# Reviewing an antibody Fv against a PepSY domain-containing protein

The antibody covered a highly charged surface of its target, a PepSY domain-containing protein from Paenibacillus. Strands, loops and the end of a helix presented lysines and acidic side chains, along with backbone groups available for hydrogen bonding.

Target sequence: MEKQAKISKEKSNALALEQVKGTVNQTELEDENGAIVYSVEITNNKKEVTEVKVDAVTGKIVKVEKADASDSDSNQAEDTETADE

Starting heavy and light chains: VH: EVQLQESGPGLVKPSETLSLTCTVSGFTFSKYSISWVRQPPGKGLEWLGVMYPDGETDYNSVFKSRLTISKDNSKNQVSLKLSSVTAADTAVYYCARNEFFYGTPEYWGQGTLVTVSS VL: DIVLTQSPDSLAVSLGERATINCRASESLYDGLYGDLHWFQQKPGQPPKLLIYRASTRASGIPDRFSGSGSRTDFTLTISSLQAEDVAVYYCHQDTYYGDTFGGGTKVEIK

All structures were modelled, and every binding outcome is a prediction drawn from those models, not a measurement. Residues are numbered sequentially along each chain. Each step was compared with the baseline, the best design up to that point.

## Step 1: Heavy Phe100 to Ile

Replacing heavy Phe100 with Ile left predicted affinity about the same. In CDR-H3, the ring had rested against target Val64, Glu65, Lys66 and Glu81, while its backbone hydrogen-bonded to Lys66. Ile kept only the Lys66 packing, and heavy Tyr32 and Tyr102 each lost a hydrogen bond. The contacts did not explain why these losses cost so little. The baseline kept Phe.

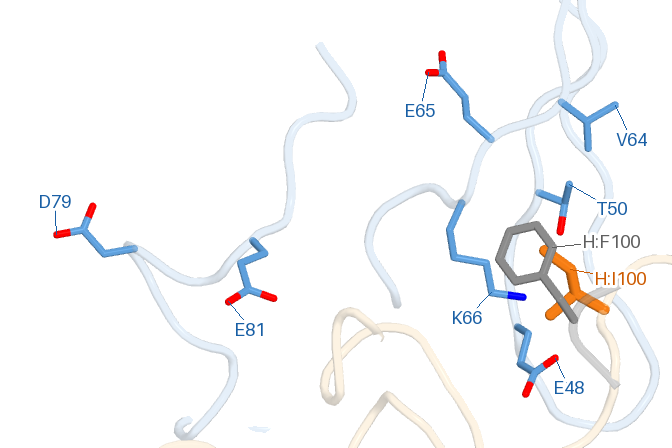
Heavy Phe100 to Ile near target Val64, Glu65 and Lys66, with the old side chain gray, the new one orange and target residues blue. Each close-up shows one of several predicted models, with close polar atoms joined by dashes; the description keeps to bonds found in a majority of the models.

## Step 2: Heavy Asp54 to Glu and Phe101 to Met

With heavy Asp54 changed to Glu and Phe101 to Met, predicted affinity decreased sharply. Asp54 in CDR-H2 had formed a salt bridge with target Lys47. Phe101 in CDR-H3 had contacted target Gln19, Val64 and Ala83 and shared a backbone hydrogen bond with Lys21. The variant could not be placed reliably, leaving the cause unclear, and both substitutions were dropped.

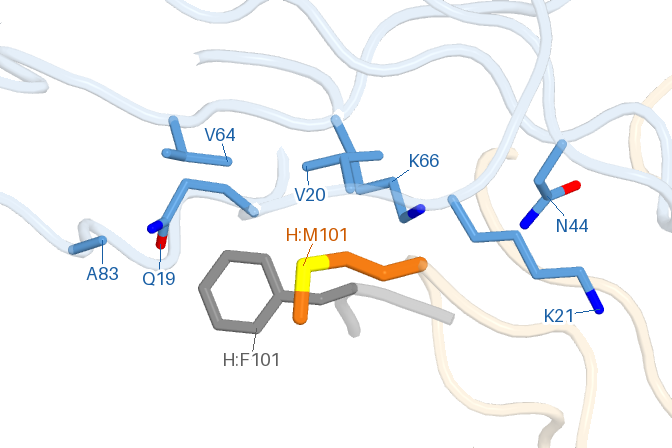
Heavy Phe101 to Met, overlaid on the earlier pose near target Gln19, Lys21 and Val64.

## Step 3: Heavy Tyr32 to Phe

Changing heavy Tyr32 to Phe increased predicted affinity. Without its hydroxyl, this CDR-H1 ring lost a hydrogen bond to target Asp79 and contact with Glu48, but still lay against Lys66 and Asp79. Heavy Ser33 gained packing against target Glu48, while heavy Thr28 and Tyr102 lost hydrogen bonds. A nonpolar ring may have better suited the hydrocarbon stem of target Lys66. Phe32 entered the baseline.

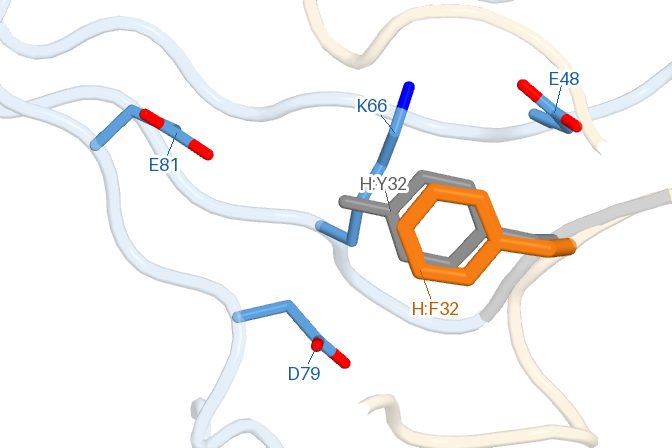
Heavy Tyr32 to Phe beside target Glu48, Lys66 and Asp79.

## Step 4: Heavy Phe29 to Leu and Glu99 to Asp

Heavy Phe29 to Leu and Glu99 to Asp together increased predicted affinity. Neither position, in CDR-H1 and CDR-H3 respectively, held a steady target contact before or after. Nearby, heavy Ser30 gained hydrogen bonds to target Asp68 and the Ala69 backbone. Heavy Lys31 settled against target Asp68 but lost its bond to the Lys66 backbone. One or both substitutions may have adjusted the loops indirectly, and both were carried forward.

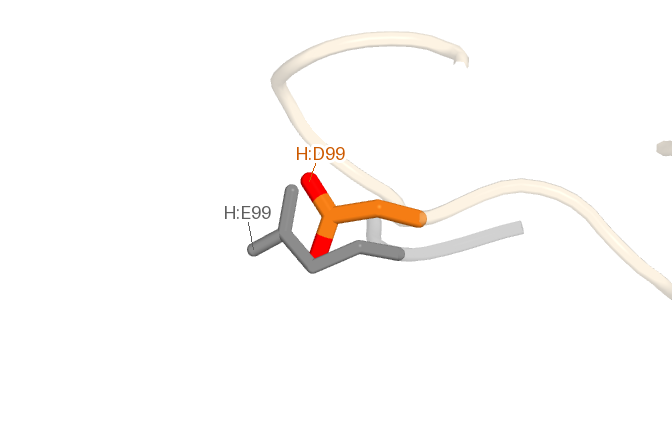
Heavy Glu99 to Asp, with no target residue close enough to draw.

## Step 5: Heavy Thr28 to Ser and Phe100 to Ile

Pairing heavy Thr28 to Ser with Phe100 to Ile brought a large decrease in predicted affinity. Ser28 in CDR-H1 lost a faint contact with target Asp68. Ile100 retained target Glu65 and Lys66 but no longer reached Val64. Since Ile had been tolerated in step 1, that loss alone was a poor explanation; the altered baseline or the pairing may have mattered. Neither was kept.

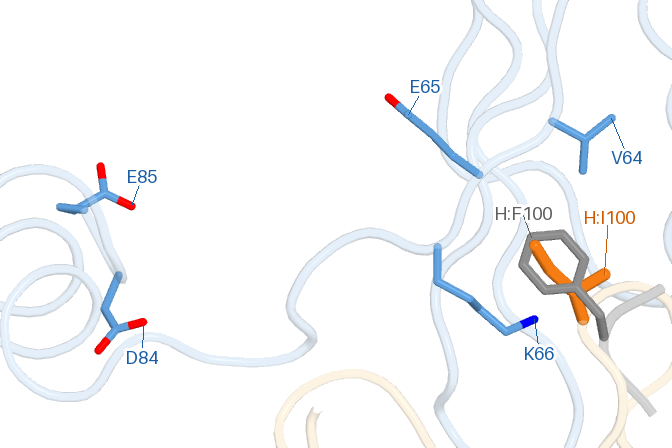
Heavy Phe100 to Ile alongside target Val64, Glu65 and Lys66.

## Step 6: Heavy Pro53 to Tyr and light Tyr97 to Thr

After heavy Pro53 became Tyr and light Tyr97 became Thr, predicted affinity decreased steeply. Pro53 in CDR-H2 had nestled against target Lys47 and Glu48, whereas Tyr97 in CDR-L3 had no lasting contact in this baseline. Losing the compact, rigid proline was a plausible cause, but no dependable pose emerged to check it. The baseline stood.

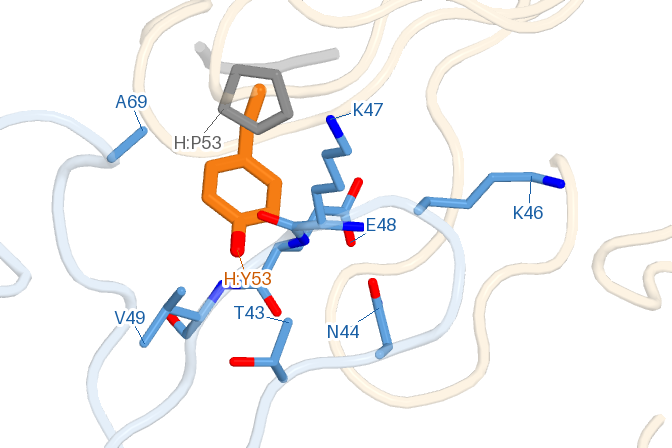
Heavy Pro53 to Tyr, overlaid on the earlier pose near target Lys47 and Glu48.

## Step 7: Heavy Glu56 to Asp, heavy Phe101 to Gln and light Thr96 to Gln

Heavy Glu56 to Asp, heavy Phe101 to Gln and light Thr96 to Gln greatly decreased predicted affinity. The pose shifted. Asp56 in CDR-H2 gained a salt bridge to target Lys47, and light Gln96 only grazed target Lys21 and Asn45. Heavy Gln101 lost the target Val64 packing and Lys21 backbone bond, suggesting that a polar amide was a poor replacement for the ring. All three were discarded.

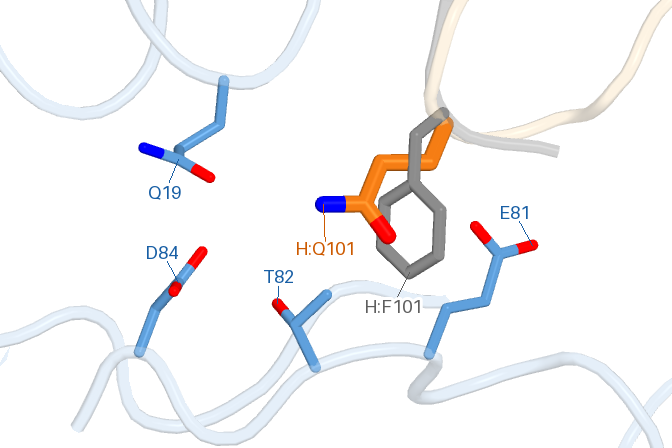
Heavy Phe101 to Gln near target Gln19 and Glu81, with the old binder laid onto the new pose.

## Step 8: Heavy Glu56 to Gln and light Asp100 to Trp

Combining heavy Glu56 to Gln with light Asp100 to Trp decreased predicted affinity severely. Glu56 had only brushed target Lys47, but Asp100 in CDR-L3 had formed a salt bridge with target Lys46. Exchanging that charge for a bulky ring was the likelier problem, although the variant had no trustworthy pose. Neither substitution was retained.

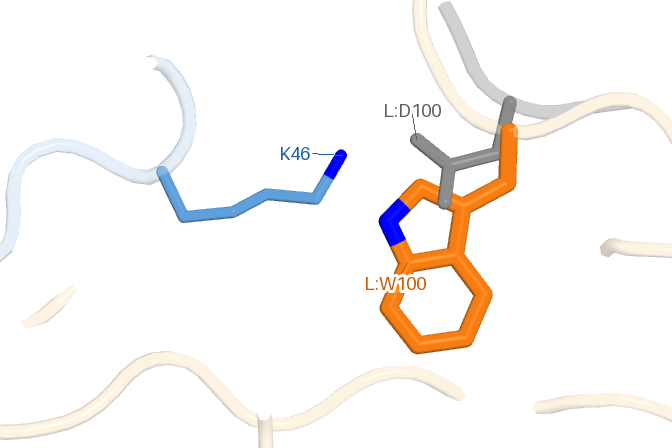
Light Asp100 to Trp, overlaid on the earlier pose beside target Lys46.

## Step 9: Heavy Ser35 to Thr, heavy Phe101 to Val and light Arg54 to Lys

Heavy Ser35 to Thr, heavy Phe101 to Val and light Arg54 to Lys produced a large decrease in predicted affinity. Heavy position 35 still made no steady contact, and light position 54 still skimmed target Lys21. Val101 preserved the backbone bond to target Lys21 but lost Val64, and the pose moved. The smaller side chain may have seated CDR-H3 less well. The baseline was unchanged.

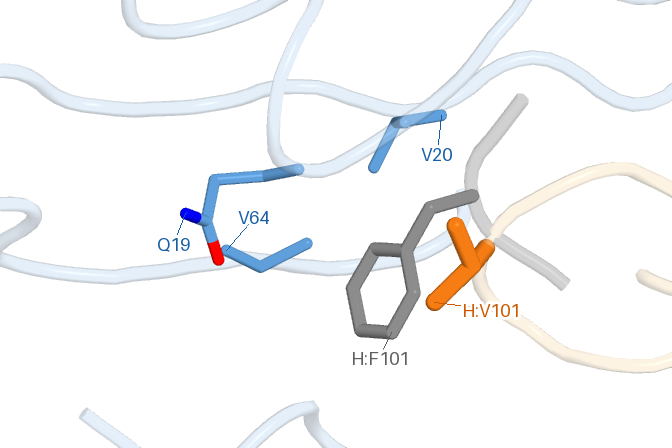
Heavy Phe101 to Val near target Gln19, Val20 and Val64.

## Step 10: Heavy Thr28 to Ser, light Leu33 to Arg and light Tyr97 to Ile

With heavy Thr28 to Ser, light Leu33 to Arg and light Tyr97 to Ile, predicted affinity increased. Two light positions without steady contacts became engaged: Arg33 in CDR-L1 packed against target Glu18 and formed a salt bridge with it, and Ile97 met target Asn45. Heavy Ser28 made no steady contact. The new charge pair and packing probably helped, though neither was isolated. All three joined the baseline.

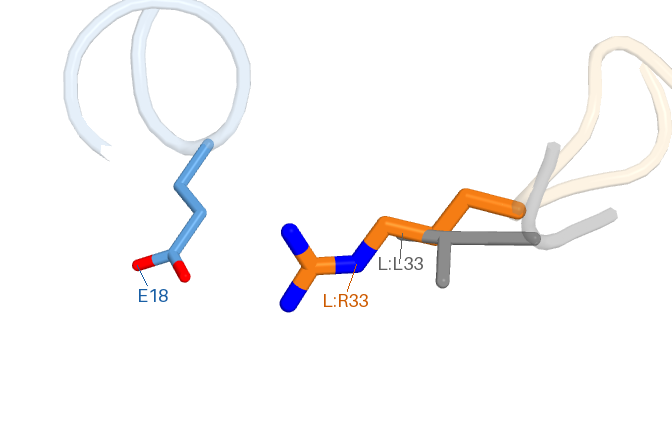
Light Leu33 to Arg beside target Glu18.

## Step 11: Heavy Pro53 to Glu and Phe100 to Tyr

Changing heavy Pro53 to Glu and Phe100 to Tyr sharply decreased predicted affinity. Pro53 had touched target Lys47, Glu48 and Ala69, and Phe100 had covered target Val64 through Lys66. An acid near Glu48 or an added hydroxyl against the strand could have been unfavorable, but no reliable pose was obtained. Both were dropped.

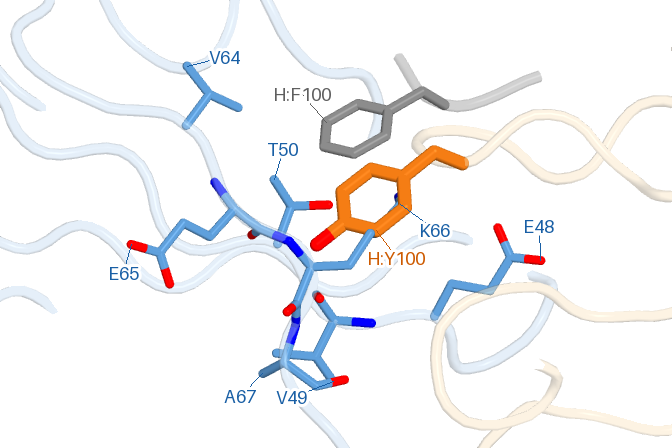
Heavy Phe100 to Tyr, overlaid on the earlier pose near target Val64, Glu65 and Lys66.

## Step 12: Heavy Phe32 to Arg

Heavy Phe32 to Arg caused a steep decrease in predicted affinity. Packing against target Lys66 gave way to salt bridges with Glu48 and Asp68, and the binder shifted. Heavy Ser30 lost both hydrogen bonds, and heavy Lys31 lost contact with target Lys66. The new charge pairs apparently did not repay the disturbance to CDR-H1, and Phe stayed.

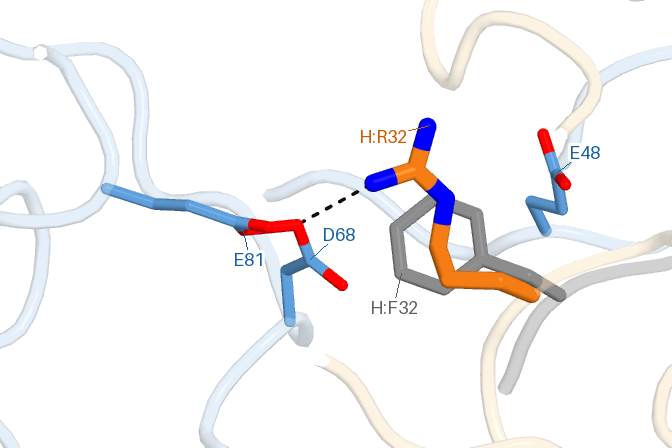
Heavy Phe32 to Arg near target Glu48 and Asp68, with the old binder laid onto the new pose.

## Step 13: Heavy Phe32 to Leu

When heavy Phe32 became Leu, predicted affinity decreased. Leu kept contact with target Lys66 and added Glu48, but heavy Asn98 lost its hydrogen bond to that glutamate. Ring shape therefore seemed to matter beyond hydrophobicity. Leu was not adopted.

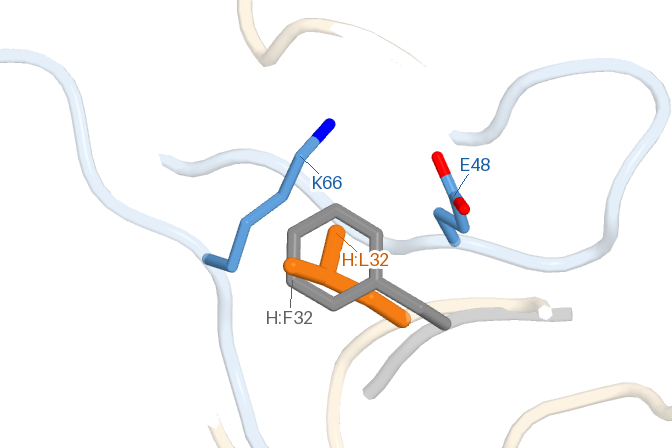
Heavy Phe32 to Leu beside target Glu48 and Lys66.

## Step 14: Heavy Lys31 to Arg and light Asp95 to Trp

Together, heavy Lys31 to Arg and light Asp95 to Trp decreased predicted affinity. Arg31 reached more of the target, forming salt bridges with Asp68 and Asp79. Trp95 in CDR-L3 traded a backbone hydrogen bond to target Asn45 for packing across Asn44 to Lys46, while light Arg33 lost its packing against target Glu18. Those losses may have outweighed the broader contact. The baseline held.

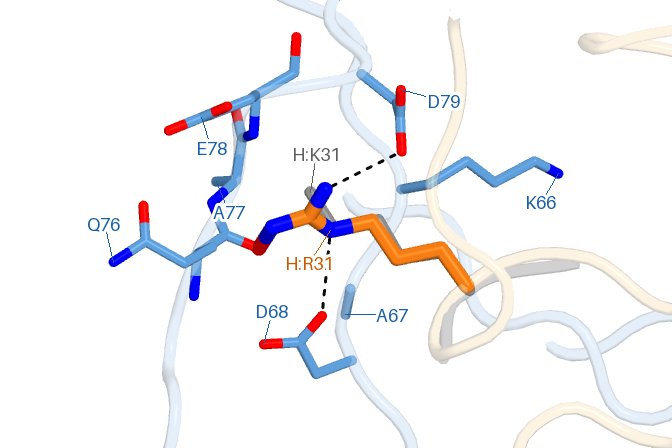
Heavy Lys31 to Arg near target Asp68, Gln76 and Asp79, with the old binder laid onto the new pose.

## Step 15: Heavy Phe32 to Glu

Replacing heavy Phe32 with Glu greatly decreased predicted affinity, and the variant had no credible placement. It removed the ring from target Lys66 and plausibly introduced repulsion with target Glu48. Phe was retained.

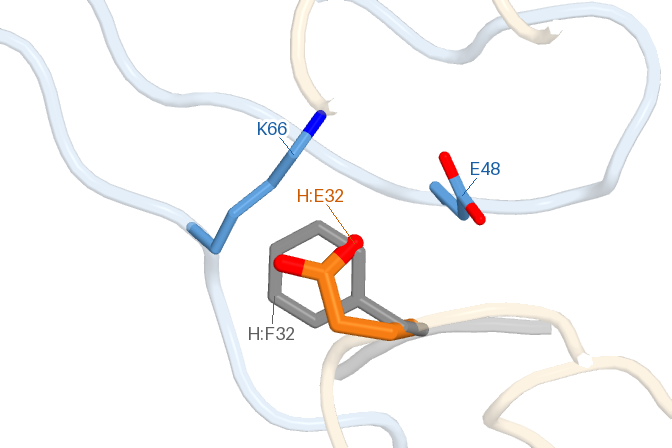
Heavy Phe32 to Glu, overlaid on the earlier pose near target Glu48 and Lys66.

## The final design and what the target favors

The best design came from step 10, with a large increase in predicted affinity over the start and a confidently modelled interface. It carried heavy Thr28 to Ser, Phe29 to Leu, Tyr32 to Phe and Glu99 to Asp, plus light Leu33 to Arg and Tyr97 to Ile.

Final sequences: VH: EVQLQESGPGLVKPSETLSLTCTVSGFSLSKFSISWVRQPPGKGLEWLGVMYPDGETDYNSVFKSRLTISKDNSKNQVSLKLSSVTAADTAVYYCARNDFFYGTPEYWGQGTLVTVSS VL: DIVLTQSPDSLAVSLGERATINCRASESLYDGRYGDLHWFQQKPGQPPKLLIYRASTRASGIPDRFSGSGSRTDFTLTISSLQAEDVAVYYCHQDTIYGDTFGGGTKVEIK

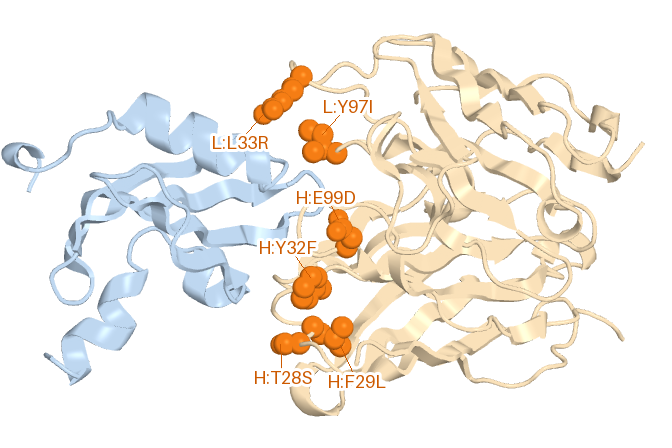
The final complex, with the target pale blue, the binder pale orange and side chains that differ from the start as orange spheres.

On the heavy chain, the predictions most clearly favored Phe32 against target Lys66, ahead of Tyr and Leu and far ahead of Arg and Glu. Around it, small polar residues supplied hydrogen bonds: heavy Ser30 to target Asp68 and Ala69, and heavy Ser33 and Asn98 to target Glu48. Compact Pro53 and aromatic Phe101 also appeared worth keeping, although they were only replaced alongside other residues. Evidence for the ring of heavy Phe100 was mixed.

On the light chain, the favored design matched charges, with Arg33 facing target Glu18 and Asp36 and Asp100 facing target Lys21 and Lys46. Light Ile97 and the backbone of light Asp95 held target Asn45.

The predictions argued against charge at heavy position 32, and against adding salt bridges or bulk at the expense of existing hydrogen bonds.